Notebook: minibinder variants against a VOC family protein

The target is a VOC family protein from Alphaproteobacteria.

Target sequence: MLGVALLKVPVTDIDHAVAFYEEALGLAARFVAAEYGWAQLDGASVAIALYVPGRGGGDRSPGGSVDFHLSHDRLDELLSTVRRAAPDAAIHDNDDGSRSLEFTDPDGNSIKVMQRG

Starting binder sequence: SPRRLTAKEFEDLFEEVVDELIRRGEPLSIRSIAREISEKDDGQLVEESAYDMAKILMPKYMERRRR

The predicted pose of the binder on its target:
Amino acid sequence: MLGVALLKVPVTDIDHAVAFYEEALGLAARFVAAEYGWAQLDGASVAIALYVPGRGGGDRSPGGSVDFHLSHDRLDELLSTVRRAAPDAAIHDNDDGSRSLEFTDPDGNSIKVMQRG
Amino acid sequence: SPRRLTAKEFEDLFEEVVDELIRRGEPLSIRSIAREISEKDDGQLVEESAYDMAKILMPKYMERRRR
């Protein structure tokens, strides 16, 4: 059976990005190696890594849309937490009836969290 | 909350695992090193994260051994 082993987000500064995701999403850094351009964040259903491009962890440039979406049961509860780190975060009622919470990390990566169920 | 693992702790685990794999006569590869590190960390550092870190660290380790 296939599974997702790891999701990765390109960043420019590991310590800054770790602090952002810890505050915005309540994730917990299990491993931080800023000198090697890598960190592992726990707390989602799959571990999320942060990496600095070109050091062996990946080569995508930071910024733009991240190629995966997160999900959460209670976007209204999550919004207040996200806004502590990303004041411009907003919930969107999409045309297809879905809801998403959208915000930008310090490197311009666009993060989307879909309302579950 | 779980204790945060540092780069130095990972380096120490990496060297320990390399020594253990050599002593046991087992294959020495980025995958085998990453698996052993993740197992020593009770899976909290996921194997794929350890794999990418081992891949980053291996050239530095091999350079040090040449000296």

Every structure and every outcome in these notes is computed; nothing here has been measured at the bench.

1. When you put A7G and V46D into the binder, predicted affinity for the target falls by a wide margin, so the start remains the running best. A7 sits in the binder's helix 1 and packs against the target's A33, E35 and Y36. V46, in a loop, packs on the target's Q40 and A47 and gives Q40 a hydrogen bond from its own backbone. With both changes in, neither residue has a placement that can be trusted. Glycine tends to loosen a helix, which may contribute, but the two changes are not separated.

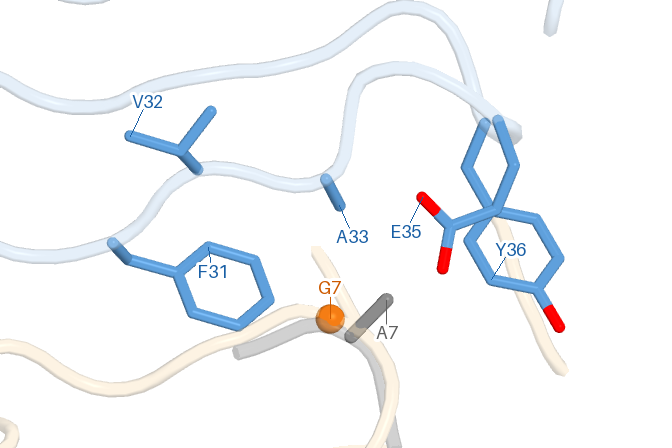
Close-up of A7G: old side chain gray, new one orange, with the target's F31, V32, A33, E35 and Y36 in blue. These views use one predicted model apiece and draw its polar contacts as dashes; the text goes by what most predictions agree on, which may be fewer bonds.

2. Following L5A and K60R, the target is expected to be bound worse than by the running best, which stays as it was. L5 lies in the binder's N-terminal loop, where its backbone pairs by hydrogen bonds with the backbone of the target's R30 and V32 while its side chain packs on F31. A5 still touches F31, but the backbone pairing is gone. In helix 3, R60 keeps K60's packing on the target's Y36 and adds a hydrogen bond to it. The lost pairing at position 5 may outweigh that gain.

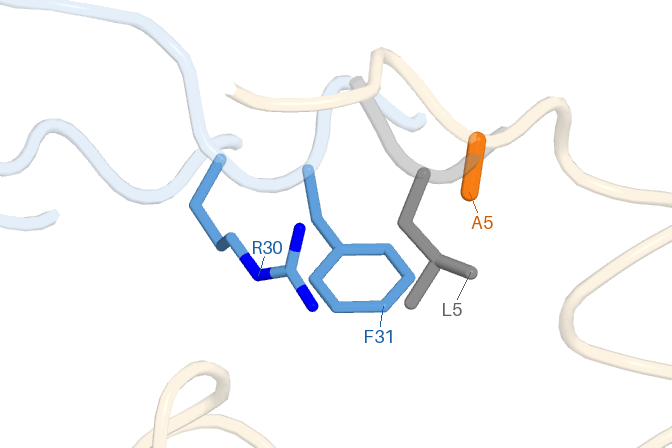
Close-up of L5A, with the target's R30 and F31 drawn.

3. Comment attached to L5A and V46L: together they seem to hurt binding badly, by prediction, and the running best is kept. L5 is again the loop residue paired with the target's R30 and V32 and resting on F31; V46 is the loop residue that packs on Q40 and A47 and holds Q40 through its backbone. Neither A5 nor L46 is placed reliably. Leucine is only a little larger than valine and just as greasy, so the contacts do not explain why this pair fares so poorly.

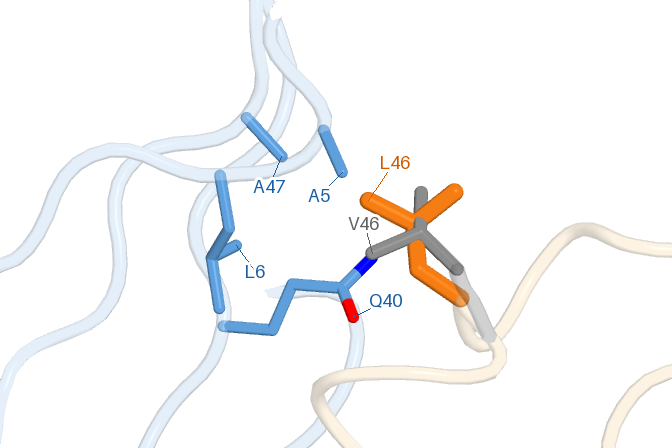
Close-up of V46L, with the target's A5, L6, Q40 and A47 drawn.

4. When you put R4L and S49Y into the binder, modelled affinity for the target falls steeply, and the variant is dropped. R4, in the N-terminal loop, forms a salt bridge with the target's E22 and packs on V32. S49, in helix 3, hydrogen-bonds to the target's W38 and Q40 and packs on both. The model gives no dependable position for L4 or Y49. Tyrosine is far bulkier than serine, so crowding at position 49 is a possible cause, though leucine also gives up the charge that answers E22.

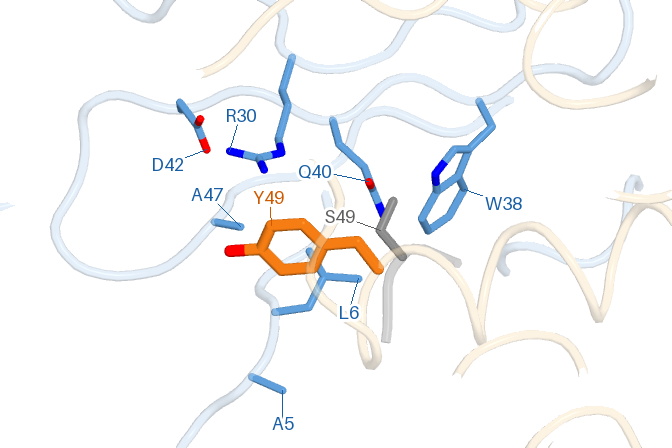
Close-up of S49Y, with the target's A5, L6, R30, W38, Q40, D42 and A47 drawn.

5. Following L5V and L45Y, the target is predicted to be bound worse than by the running best, which does not change. Both leucines sit in loops and both pack on the target's F31; L5 also has its backbone pairing with R30 and V32. In this variant neither V5 nor Y45 settles into a position worth reading. The contacts therefore give no reason for the drop, and nothing here shows which of the two changes matters more.

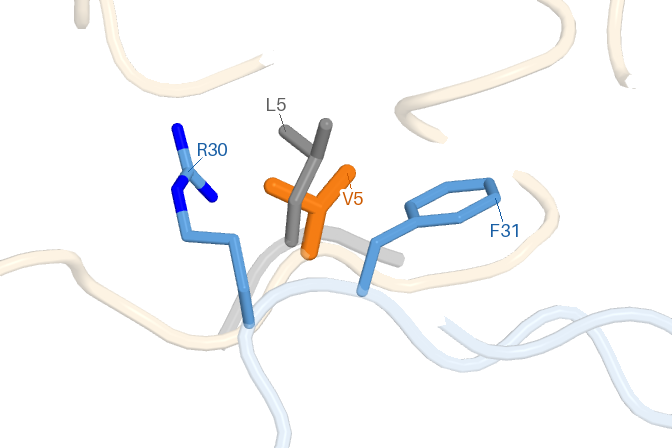
Close-up of L5V, with the target's R30 and F31 drawn.

6. Comment attached to L5K and I56A: the pair seems to hurt binding, according to the prediction, so the start still leads. K5 keeps the backbone pairing with the target's R30 and V32 and still packs on F31, but its positive charge now lies close to R30, which is positive too. In helix 3, I56 packs on the target's Y36, R55 and G56, whereas A56 has only a faint touch on Y36. Repulsion between like charges may be part of the cost, with the lost contacts of I56 as a rival explanation.

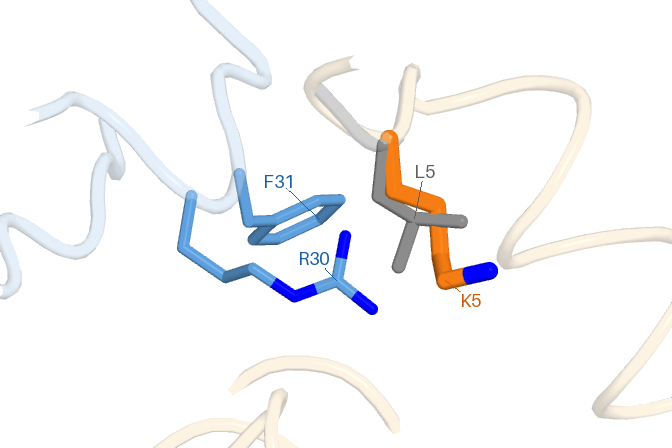
Close-up of L5K, with the target's R30 and F31 drawn.

7. When you put L5Y, T6V and V46L into the binder, computed affinity for the target falls far, and the running best stands. L5 and V46 make the loop contacts already described, one to the target's R30, F31 and V32, the other to Q40 and A47. T6, beside L5, has little more than a glancing contact with F31 and V32. None of the three new residues has a trustworthy position, so the contacts offer no explanation, and no single change can be blamed.

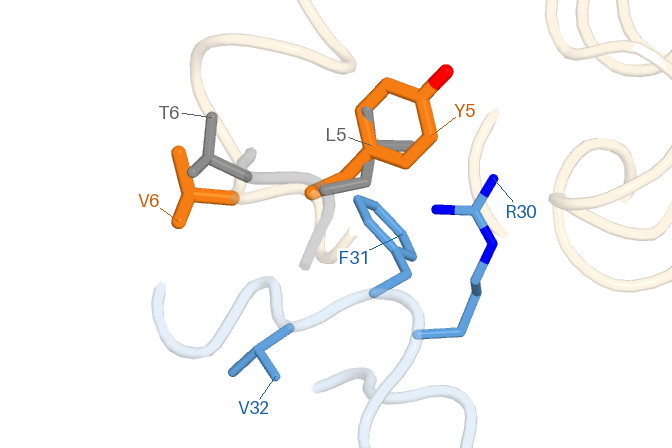
Close-up of L5Y and T6V, with the target's R30, F31 and V32 drawn.

8. Following L45F and K55R, the target is expected to be bound worse than by the running best, and the changes are not kept. L45 is the loop residue that packs on the target's F31, and F45 does the same. K55, in helix 3, lies at the edge near the target's G56 with almost no contact; R55 reaches further, and its side chain hydrogen-bonds to the backbone of G56. On paper the interface loses nothing and gains a bond, so the contacts do not account for this result.

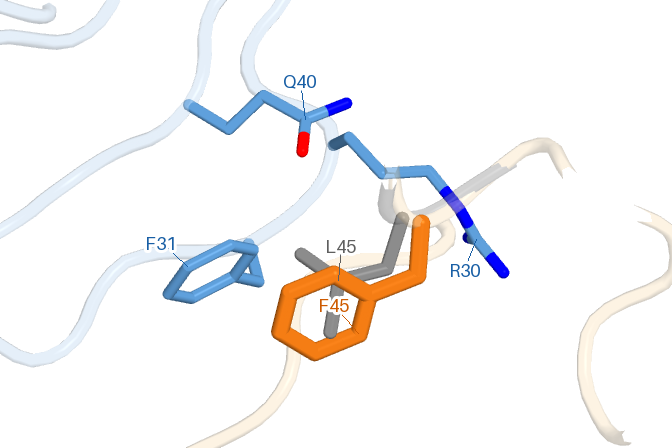
Close-up of L45F, with the target's R30, F31 and Q40 drawn.

9. Comment attached to E11L and S49F: they seem to hurt binding severely, in the model's view, and the start is retained. E11, in helix 1, hydrogen-bonds to the target's Y36 and packs on it. S49, in helix 3, does the same with W38 and Q40. Neither L11 nor F49 is placed with any confidence. Leucine and phenylalanine side chains cannot form hydrogen bonds, so losing polar contacts at both sites is a reasonable suspicion.

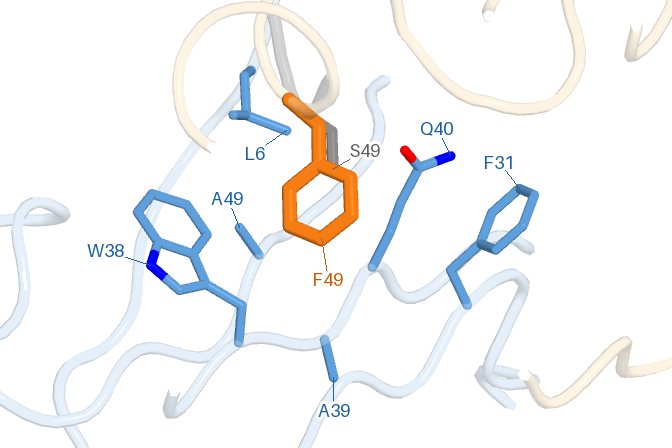
Close-up of S49F, with the target's L6, F31, W38, A39, Q40 and A49 drawn.

10. When you put R3P and M53V into the binder, predicted affinity for the target rises by a wide margin, and this design becomes the running best. P3, in the N-terminal loop, keeps the hydrogen bond that R3's backbone made to the target's R30. In helix 3, M53 packs on F31, A33, Y36 and W38; V53 keeps all of these but A33. Elsewhere, R4 gains packing on A29 and K55 on G56, while A7 loses E35, V46 loses A47 and D52 loses its salt bridge with K8. The smaller valine may fit more easily among the target's aromatic rings, but the contacts alone do not explain so large a gain.

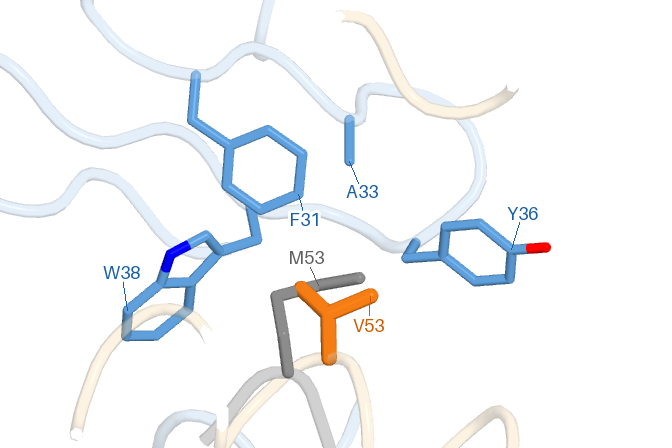
Close-up of M53V, with the target's F31, A33, Y36 and W38 drawn.

11. Following L5V and D52E, the target is predicted to be bound better than by the running best, so both changes are carried forward. V5 keeps everything L5 had: the backbone pairing with the target's R30 and V32, and the packing on F31. In helix 3, E52 packs on W38 just as D52 did, with the same charge on a slightly longer side chain. With the listed contacts unchanged, the source of the gain stays open. L5V also appears in variant 5, which does worse beside L45Y.

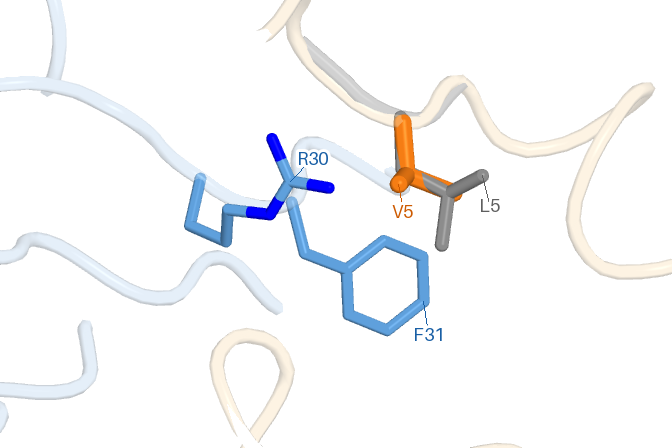
Close-up of L5V, with the target's R30 and F31 drawn.

12. Comment attached to E11Q and V53I: together they seem to hurt binding, by prediction, and the running best holds. In helix 1, Q11 keeps E11's hydrogen bond to the target's Y36 but no longer packs on it. In helix 3, I53 touches the same F31, Y36 and W38 as V53. Away from the changes, A7 gains packing on E35 and E48 loses A5. The looser contact of Q11 with Y36 is the clearest loss at the changed sites and may be the reason.

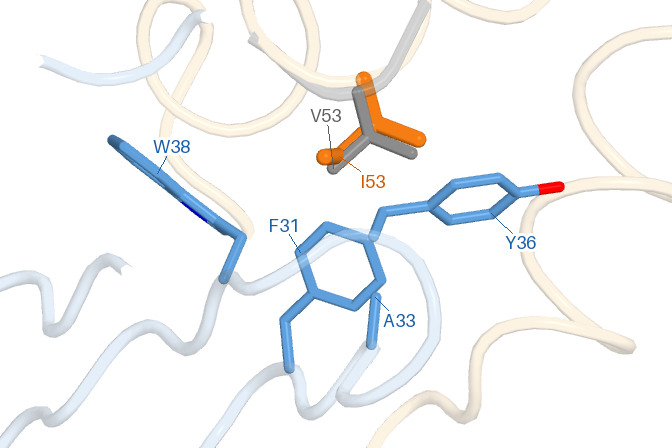
Close-up of V53I, with the target's F31, A33, Y36 and W38 drawn.

13. When you put F10Y, E11H and L45I into the binder, modelled affinity for the target falls, and none of the three is kept. F10 in helix 1 and L45 in its loop both pack on the target's F31, and Y10 and I45 still do. The visible difference is at position 11, where E11's hydrogen bond and packing on Y36 shrink to a marginal touch from H11. That loss probably matters, although the other two changes cannot be cleared.

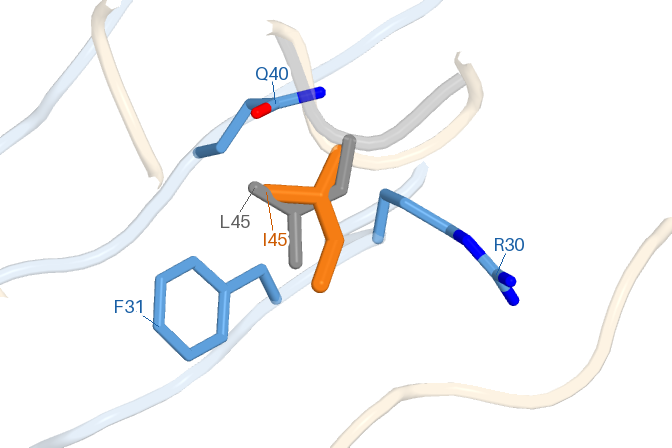
Close-up of L45I, with the target's R30, F31 and Q40 drawn.

14. Following Q44P and S49K, the target is expected to be bound far worse than by the running best, which is left alone. Q44, in a loop, packs on the target's R30 and hydrogen-bonds to Q40 through its backbone. S49, in helix 3, hydrogen-bonds to and packs on W38 and Q40. Neither P44 nor K49 has a believable placement. Lysine puts a long, charged side chain where a small neutral one sat, which may be hard to accommodate.

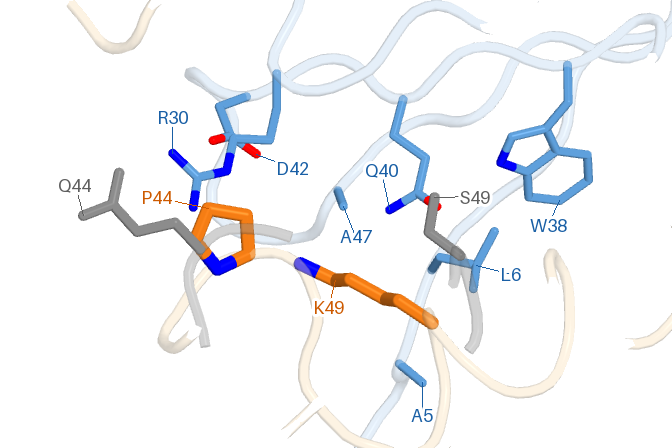
Close-up of S49K and Q44P, with the target's A5, L6, R30, W38, Q40, D42 and A47 drawn.

15. Comment attached to P2L, V5Y and E52V: as a set they seem to help binding, by prediction, and this design becomes the running best. P2, near the loop's start, has only a slight touch on the target's R30, and L2 has no lasting contact. Y5 keeps the backbone pairing with R30 and V32 and the packing on F31. In helix 3, V52 packs on W38 as E52 did. Elsewhere, S1 gains a hydrogen bond to E22, P3 packing on A29 and R4 backbone pairing with R30, while K55 loses its bond to the backbone of G56. An uncharged valine may suit the tryptophan better than glutamate does, but the credit is shared.

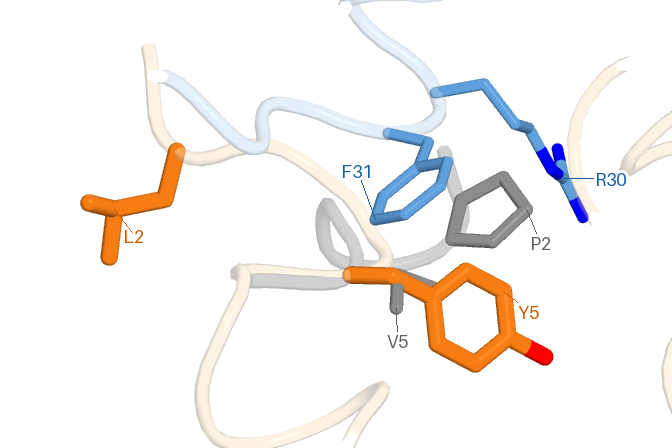
Close-up of V5Y and P2L, with the target's R30 and F31 drawn.

16. When you put Y5R and E48S into the binder, computed affinity for the target falls, and the running best is unchanged. R5 keeps the backbone pairing with the target's R30 and V32, but it loses the packing on F31 and sets a second positive charge close to R30. In helix 3, E48 packs on A5, while S48 packs on L6 instead. The N-terminal loop also shifts its contacts: S1 loses E22, P3 trades packing on A29 and V32 for a backbone hydrogen bond to R30, and R4 takes up A29 and V32. Charge repulsion at position 5 is a likely contributor.

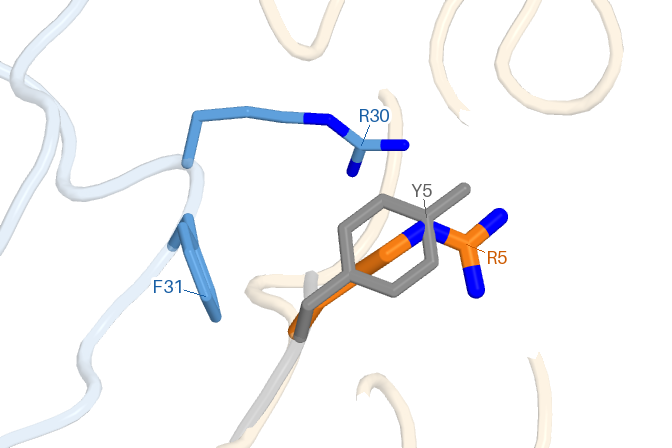
Close-up of Y5R, with the target's R30 and F31 drawn.

17. Following Y5F and S49F, the target is predicted to be bound far worse than by the running best, and neither change is kept. Y5 pairs with the backbone of the target's R30 and V32 and packs on F31; S49 again holds W38 and Q40. Neither phenylalanine is placed reliably. F5 differs from Y5 only by a hydroxyl, whereas F49 swaps a small polar side chain for a large greasy one, so position 49 is the likelier source of trouble, though not a proven one.

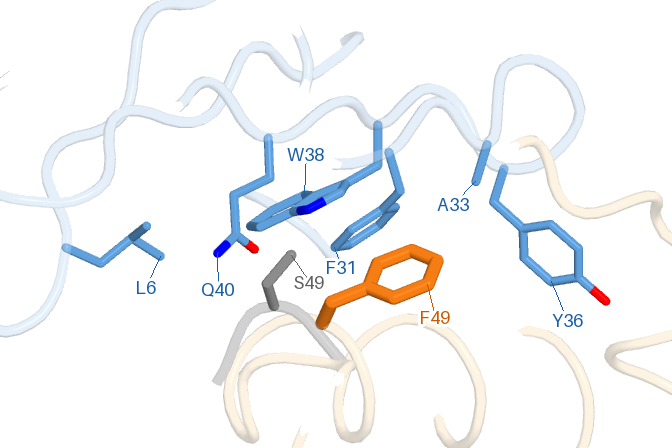
Close-up of S49F, with the target's L6, F31, A33, Y36, W38 and Q40 drawn.

The overall best is the design from variant 15. It differs from the start by P2L, R3P, L5Y, D52V and M53V, and is predicted to bind far better.

Final binder sequence: SLPRYTAKEFEDLFEEVVDELIRRGEPLSIRSIAREISEKDDGQLVEESAYVVAKILMPKYMERRRR

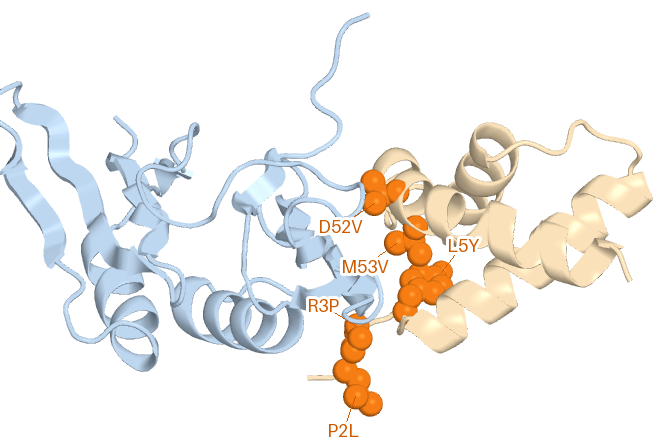
The whole final complex, target pale blue and binder pale orange, with the side chains that differ from the start shown as orange spheres.

What the predictions favor is a binder that lays its N-terminal loop along the target's R30 and V32 and sets helices 1 and 3 against F31, Y36 and W38. Position 5 wants its backbone pairing kept and an uncharged side chain resting on F31. Valine and tyrosine both appear there in improved designs, and both also appear in poor ones with other partners; lysine and arginine, which crowd the positive R30, appear only in worse ones. D41 offers R30 the opposite charge, a salt bridge present from start to finish.

Position 49 is best left as serine, small and able to hydrogen-bond to W38 and Q40. Tyrosine, phenylalanine and lysine all coincide with large predicted losses, though always beside another change. E11 looks worth keeping for its bond and packing on Y36, since leucine, glutamine and histidine each come with a loss, again never alone. Position 53 favors a compact greasy side chain, with valine in the best design, and position 52 accepts valine against W38. L45, V46 and I56 are safest untouched: every variant that alters them is predicted to do worse, even where the contacts give no reason.